The binding site on dipeptidase E, from Gammaproteobacteria, posed a problem of mixed chemistry. Built mostly of loops, it set exposed backbone and charges of both signs beside a patch of glycine, methionine and tyrosine, so a binder had to cover nonpolar surface while finding partners for polar groups. All structures and outcomes described here were predicted computationally, and none was measured.

Target sequence: MTANILLLSASREGDTPYLEHAVKLIQPLCGQTRQWIFIPYAGVGMSYDDYLEKVRTGLTDLPITIKGIHEFSDPIQAIKDADGIFVGGGNTFQLLNELYRYDLIHLIKEQVAEGKPYVGWSAGSNIAGQSIRTTNDMPIVEPPSFTAIGLVPFQLNPHYSNYQAPGHNGETRAQRLFEFTQVDPITPIIAIQEGSALRLTANKLTLIGDKVGYLFQGEQQEVELPAGSDLSQYMNL

Starting minibinder, 79 residues: GEEEVKATFEKMYEAHKPQYLPELEVMRKLVDEYLNSDGKGDAKKLTRDLRVVTSNQGSSAEFSLDILFDEIDKYDKSR

Structure prediction before any mutation:
Amino acid sequence: MTANILLLSASREGDTPYLEHAVKLIQPLCGQTRQWIFIPYAGVGMSYDDYLEKVRTGLTDLPITIKGIHEFSDPIQAIKDADGIFVGGGNTFQLLNELYRYDLIHLIKEQVAEGKPYVGWSAGSNIAGQSIRTTNDMPIVEPPSFTAIGLVPFQLNPHYSNYQAPGHNGETRAQRLFEFTQVDPITPIIAIQEGSALRLTANKLTLIGDKVGYLFQGEQQEVELPAGSDLSQYMNL
Amino acid sequence: GEEEVKATFEKMYEAHKPQYLPELEVMRKLVDEYLNSDGKGDAKKLTRDLRVVTSNQGSSAEFSLDILFDEIDKYDKSR
């Protein structure tokens, strides 16, 4: 059984077009697949049809067809029939709430464990971890649980940056993740910068891209993970 | 057009100001400078600058930015 998971930090790298940087990273996962299902539930402020078209445009060079889960009356069957799964960015709390509402959490985990490729970006990557407790999003809804899909056994923090605008007196990202490590000193957080991704192929987890990632775990705070690192040790928790 | 870019930014501003007000004020200055540049503004530079300012934000802010970038691209192509 071969896991095929790609967890992108962001929908863009720098000034590149929407999802352009991801095309070359997604293409190996396409293989013999033909039709992928897109899960738009994180999208707030754009219709699911418009979001689907934005994704299709960004991924137009991939040799696959993309359908939106919202186009099907039975989302469970739509996932079962699809050759692969895309999960888009937006609000992580909204995404998780909808996944619970449609009873898709365990289904997605089972399908991916059986070899169905999974690609997420932003919130779609965050949802692949243990829980959404390390999201940066506002909790605009209350899901039945913070437990996420659990495709990987650790916490993710996409969009990692300690930037603070002039006049911002709040905590840095590192200070916020420190708080998680005080409540749960065991579970690692892998934080990844925009343009980076995590790739799980078979049992090898790799940090993709040219930027460092960061580990937060117990007393380890913001420990650099070199670009290209083998992070497979974090799959065995 | 220009009005669509401004309206999209203001919608984003209102949606995110409880958490990201200082970042949003920097973004407002950047968007205003671009729109007031008499056609000389660099849309790619604006996109890069907006992403730097928002790099500390979460996935919902990125999603709103992607909507704004679509309007900026439409405006840029139309002039």

The binder's fourth helix made the most extensive contact, running from S59 and S60 through F63 to D70. Its third helix lay along target D15, Y163 and R173, and its second met the target loop from A165 to H168. Each mutant was compared with its parent, the best design up to that point.

Changing F to I at position 69 increased predicted affinity greatly. Both side chains rested against target R12, but the smaller, branched isoleucine may have let the binder settle differently: binder Y20 and E23 gained packing with target H168, and E23 a hydrogen bond to the backbone of target A165. This mutant became the parent.

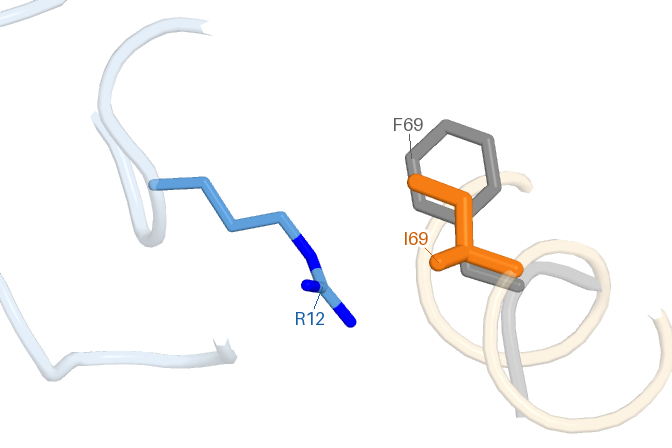
F to I at position 69 beside target R12, with the old side chain gray, the new one orange and target residues blue. Each close-up shows one of several predicted models, with close polar atoms joined by dashes; the discussion ignores those that don't recur across predictions.

With T to K at position 47, the ranking stayed about level, and the parent was kept. Lysine lay against target D15 as threonine had, forming no salt bridge despite the opposite charges.

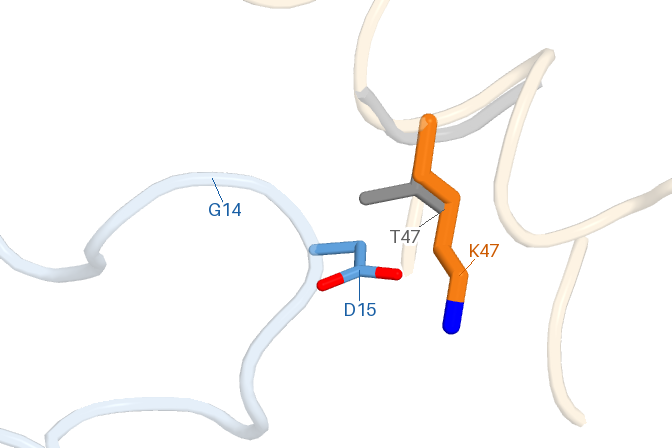
T to K at position 47, near target G14 and D15.

A mutant combining Q to F at position 19, F to M at position 63 and D to L at position 66 ranked far worse. Binder F19 gained packing against target M138, but M63 no longer covered target G43 and G90, and L66 gave up a hydrogen bond to target S11 and a salt bridge to target R12. Either set of losses could have contributed.

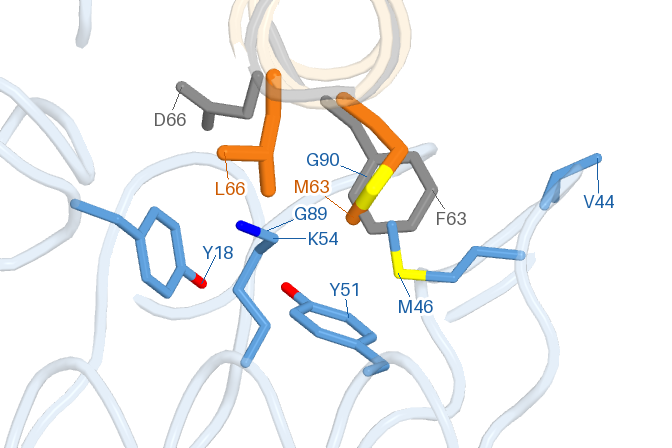
F to M at position 63 and D to L at position 66, with target Y18, M46, Y51, K54 and G90.

Together, V to I at position 26, V to N at position 53 and I to W at position 69 were predicted to destabilize the complex severely. Binder I26 reached target P166, while N53 only grazed target Y163, where valine had packed. Binder W69 spread from target R12 onto D15, which lost its contacts with binder K44 and T47. Crowding by tryptophan was plausible, but inseparable from the other changes.

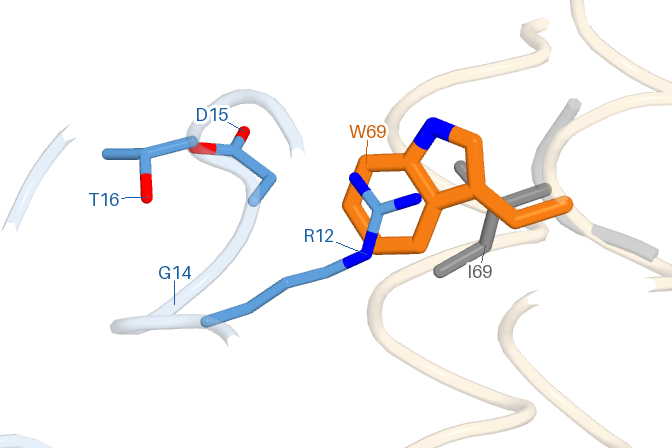
I to W at position 69, with target R12, G14, D15 and T16.

Predicted affinity increased with N to P at position 56, Q to M at position 57 and E to S at position 62. Proline kept the packing against target Y163 but lost a hydrogen bond to its backbone, and methionine remained peripheral. Serine gave up glutamate's hydrogen bonds to target S11, S122 and H159, yet also removed a negative charge near target E194. Less repulsion or a stiffer backbone may have helped, though no change was isolated. All three were carried forward.

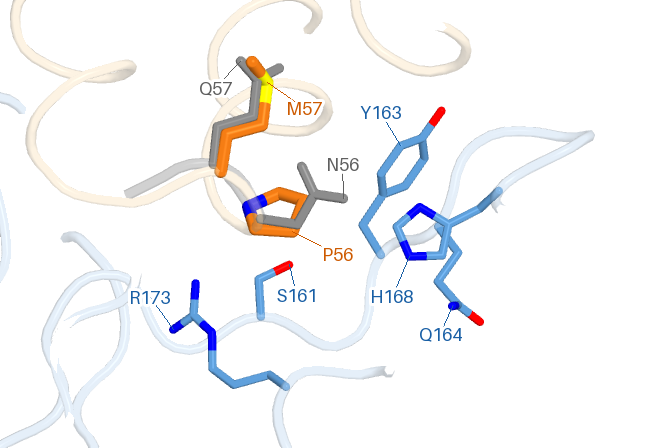
N to P at position 56 and Q to M at position 57, near target Y163 and R173.

The reversal, I to F at position 69, ranked worse than this new parent. Phenylalanine still lay against target R12, and binder R51 even regained a hydrogen bond to that residue's backbone. The contacts did not explain the preference for isoleucine, but it held in both backgrounds.

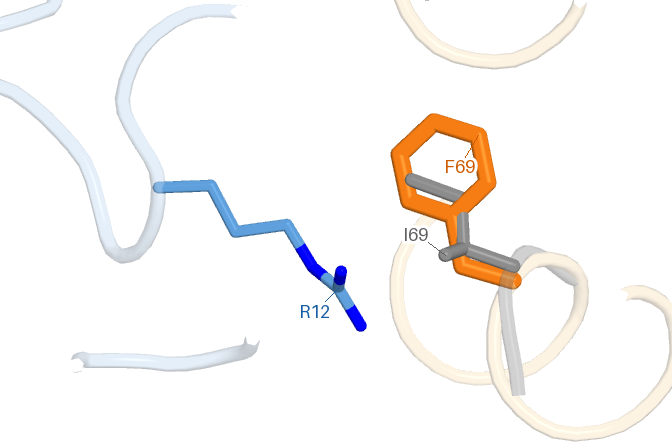
I to F at position 69, next to target R12.

Changing P to E at position 22 left predicted affinity essentially unchanged. Glutamate covered target G167 and H168 just as proline had, suggesting that the ring was dispensable. The parent retained proline.

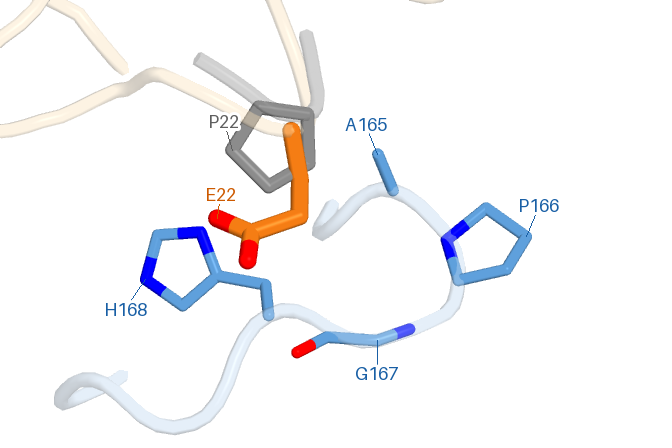
P to E at position 22, along target A165 to H168.

The mutant with R to Y at position 51 ranked about the same and was not kept. Arginine had formed a salt bridge with target E194 while sitting near the like charge of target R12. Tyrosine removed both interactions and hydrogen-bonded to R12, so gains and losses may have cancelled.

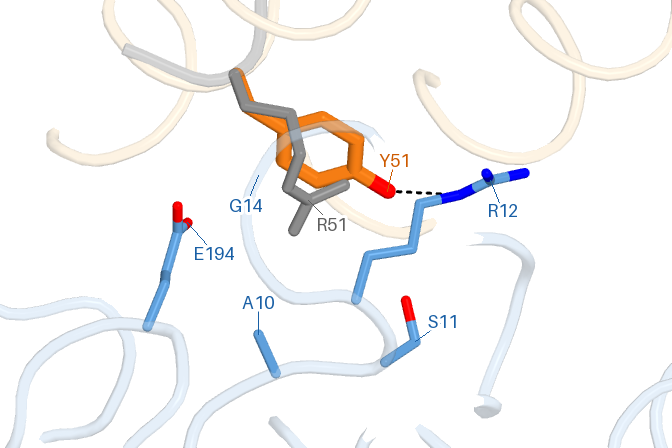
R to Y at position 51, with target R12, G14 and E194.

Combining T to S at position 47, S to H at position 55 and P to T at position 56 decreased predicted affinity sharply. Binder S47 let go of target D15, and T56 lost the backbone hydrogen bond to target R173. Histidine made contacts with target S161 and E194, but its bulk may have shifted this stretch of helix. No single change could be blamed.

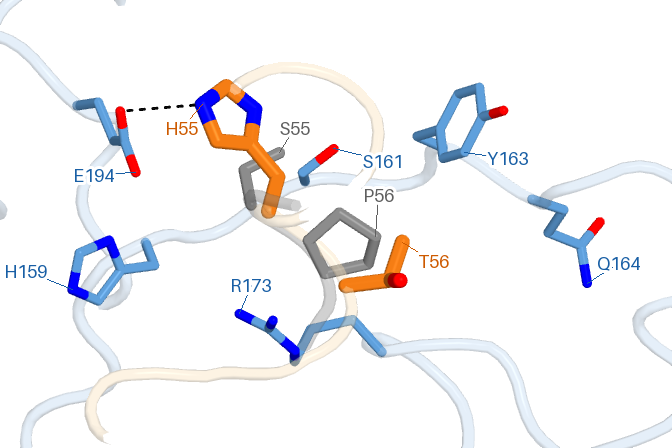
S to H at position 55 and P to T at position 56, among target S161, Y163, R173 and E194.

On its own, F to V at position 63 ranked far worse. The ring had spanned target G43, M46, Y51 and G90, a surface that valine only brushed. Glycines leave backbone open to a flat aromatic face, and valine was probably too short to reach it.

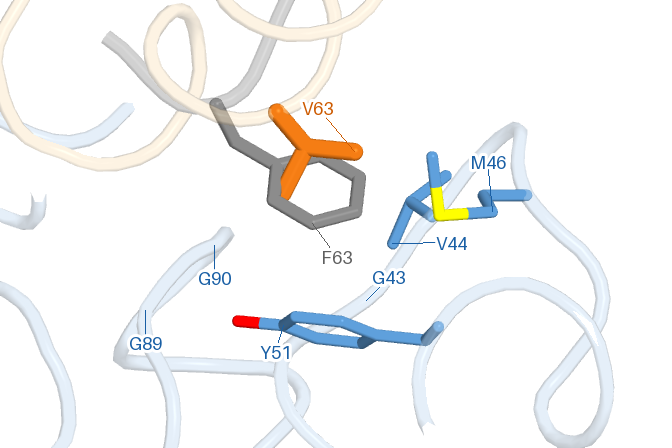
F to V at position 63, facing target G43, M46, Y51 and G90.

The single change of D to L at position 66 was predicted to destabilize the complex. Leucine still touched target Y18, but could not replace the hydrogen bond to target S11 or the salt bridge to target R12. Binder D70 lost its bridge to R12 as well. Added nonpolar packing apparently failed to compensate.

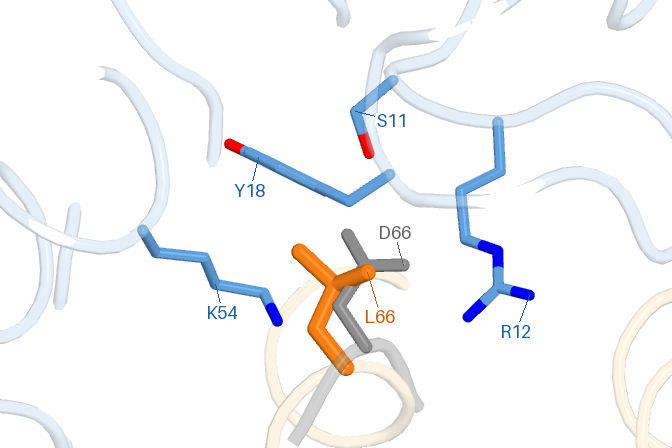
D to L at position 66, with target S11, R12, Y18 and K54.

For P to S at position 22, the ranking hardly moved, and the parent stood. Serine exchanged some packing for hydrogen bonds to the backbone of target G167 and H168, seemingly an even trade at a tolerant position.

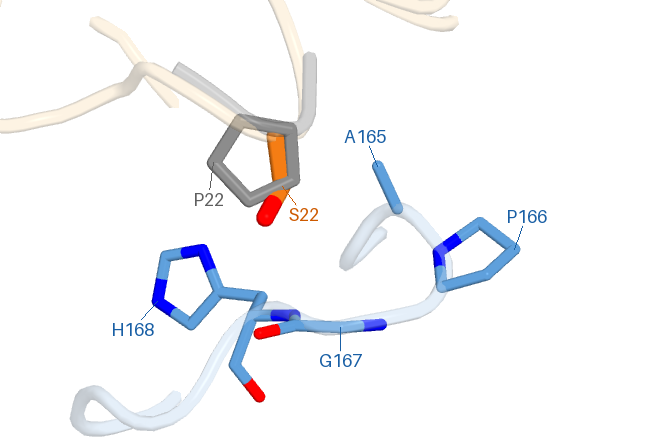
P to S at position 22, beside target G167 and H168.

A mutant carrying G to N at position 58, S to D at position 60 and F to E at position 63 ranked far worse. It could not be placed reliably on the target, so its contacts were unknown. Losing the aromatic ring while bringing two carboxylates toward the region of target G90 and D137 was a possible cause.

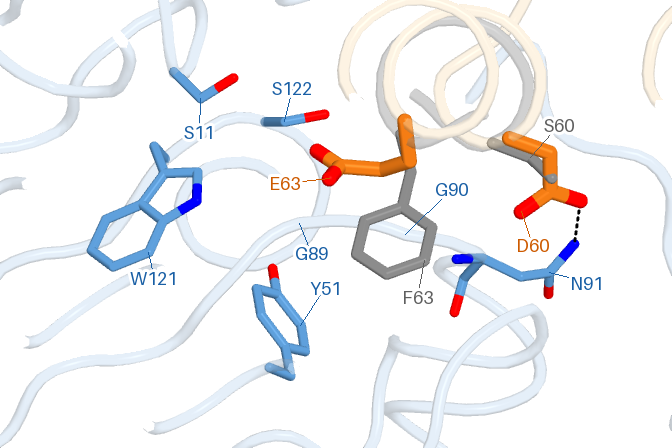
F to E at position 63 and S to D at position 60, drawn with target Y51, G90, N91 and S122.

With S to F at position 59, S to N at position 60 and F to Y at position 63, predicted affinity decreased steeply. Binder N60 and Y63 preserved most earlier contacts. F59, however, lost serine's hydrogen bonds to target S122 and the A123 backbone, and pressed against target T135, D137, P158 and their neighbors. A ring may have been too large for this polar spot, although that change was never tested alone.

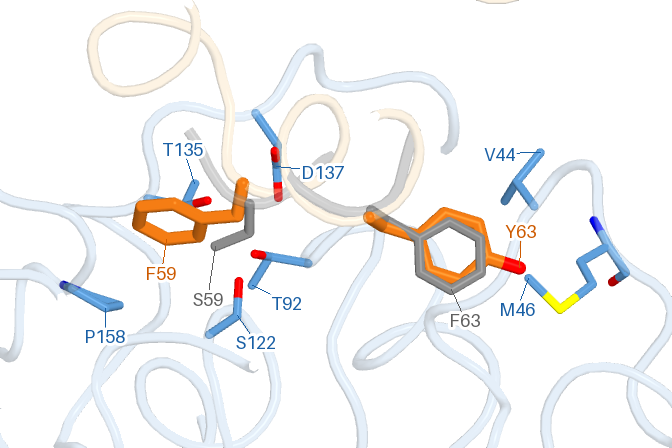
S to F at position 59 and F to Y at position 63, with target M46, S122, T135, D137 and P158.

Changing R to S at position 51 was predicted to stabilize the complex, and this mutant became the parent. Serine made little contact, shedding both the bridge to target E194 and the repulsion from target R12. Since tyrosine had also removed the charge without benefit, small size probably mattered. Binder S55 switched from target S161 to hydrogen bonds with E194 and the H159 backbone, though the same switch had accompanied glutamate at position 22 with no gain.

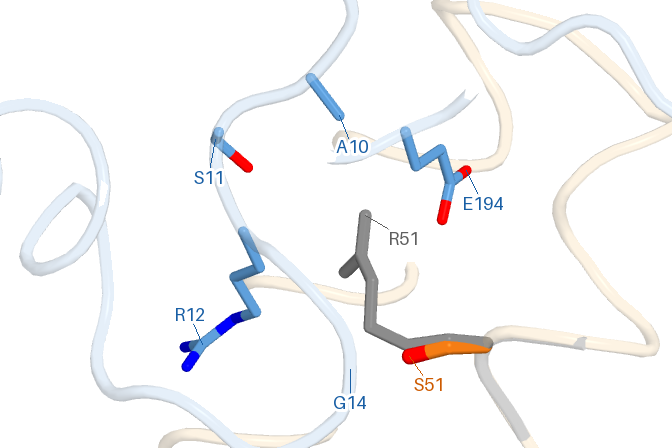
R to S at position 51, near target R12, G14 and E194.

Against that parent, S to Y at position 55 ranked worse. Tyrosine leaned on target S161 and E194 but forfeited serine's hydrogen bonds to E194 and the backbone of target H159, presumably because its hydroxyl lay too far out.

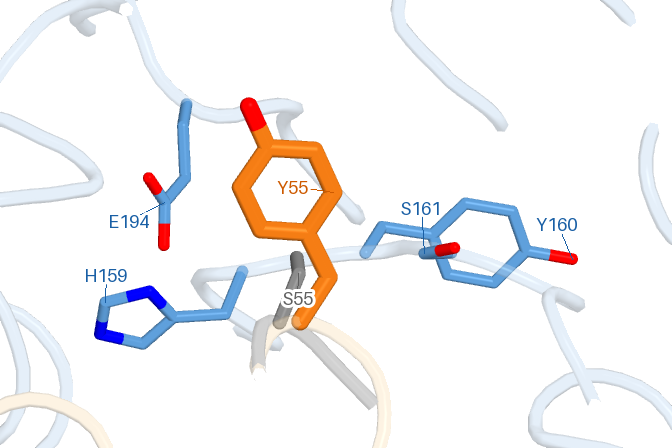
S to Y at position 55, with target H159, Y160, S161 and E194.

The best design carried S51, P56, M57, S62 and I69. It ranked far better than the start, with a confidently predicted interface.

Final sequence: GEEEVKATFEKMYEAHKPQYLPELEVMRKLVDEYLNSDGKGDAKKLTRDLSVVTSPMGSSASFSLDILIDEIDKYDKSR

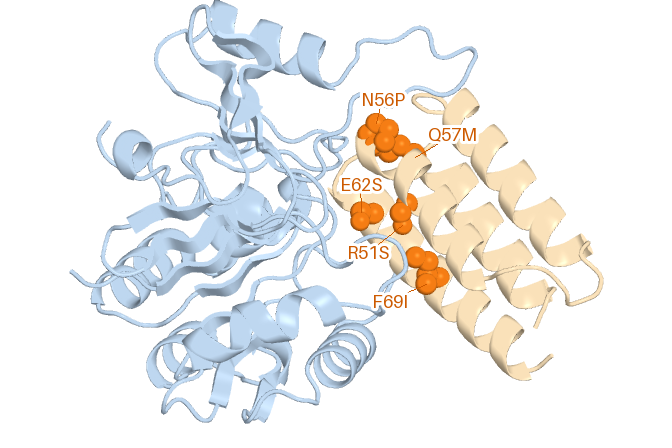
The final complex, with the target pale blue, the binder pale orange and side chains that differ from the start as orange spheres.

The predictions favored an interface anchored by the binder's fourth helix: phenylalanine at 63 across the target's glycine-rich patch, aspartate at 66 for target S11 and R12, and isoleucine over phenylalanine at 69. Serines at 59 and 60 supplied hydrogen bonds and D70 supplied salt bridges, though their individual worth was untested. On the third helix, the predictions favored serine at 51 and 55, near target R12 and E194. Binder P56, M57 and S62 were supported only as a group, while position 22 accepted glutamate or serine and 47 accepted lysine. The changes to avoid were shrinking the side chain at 63, making 66 nonpolar and adding bulk at 55, along with, less certainly, a ring at 59 or added acids at 60 and 63.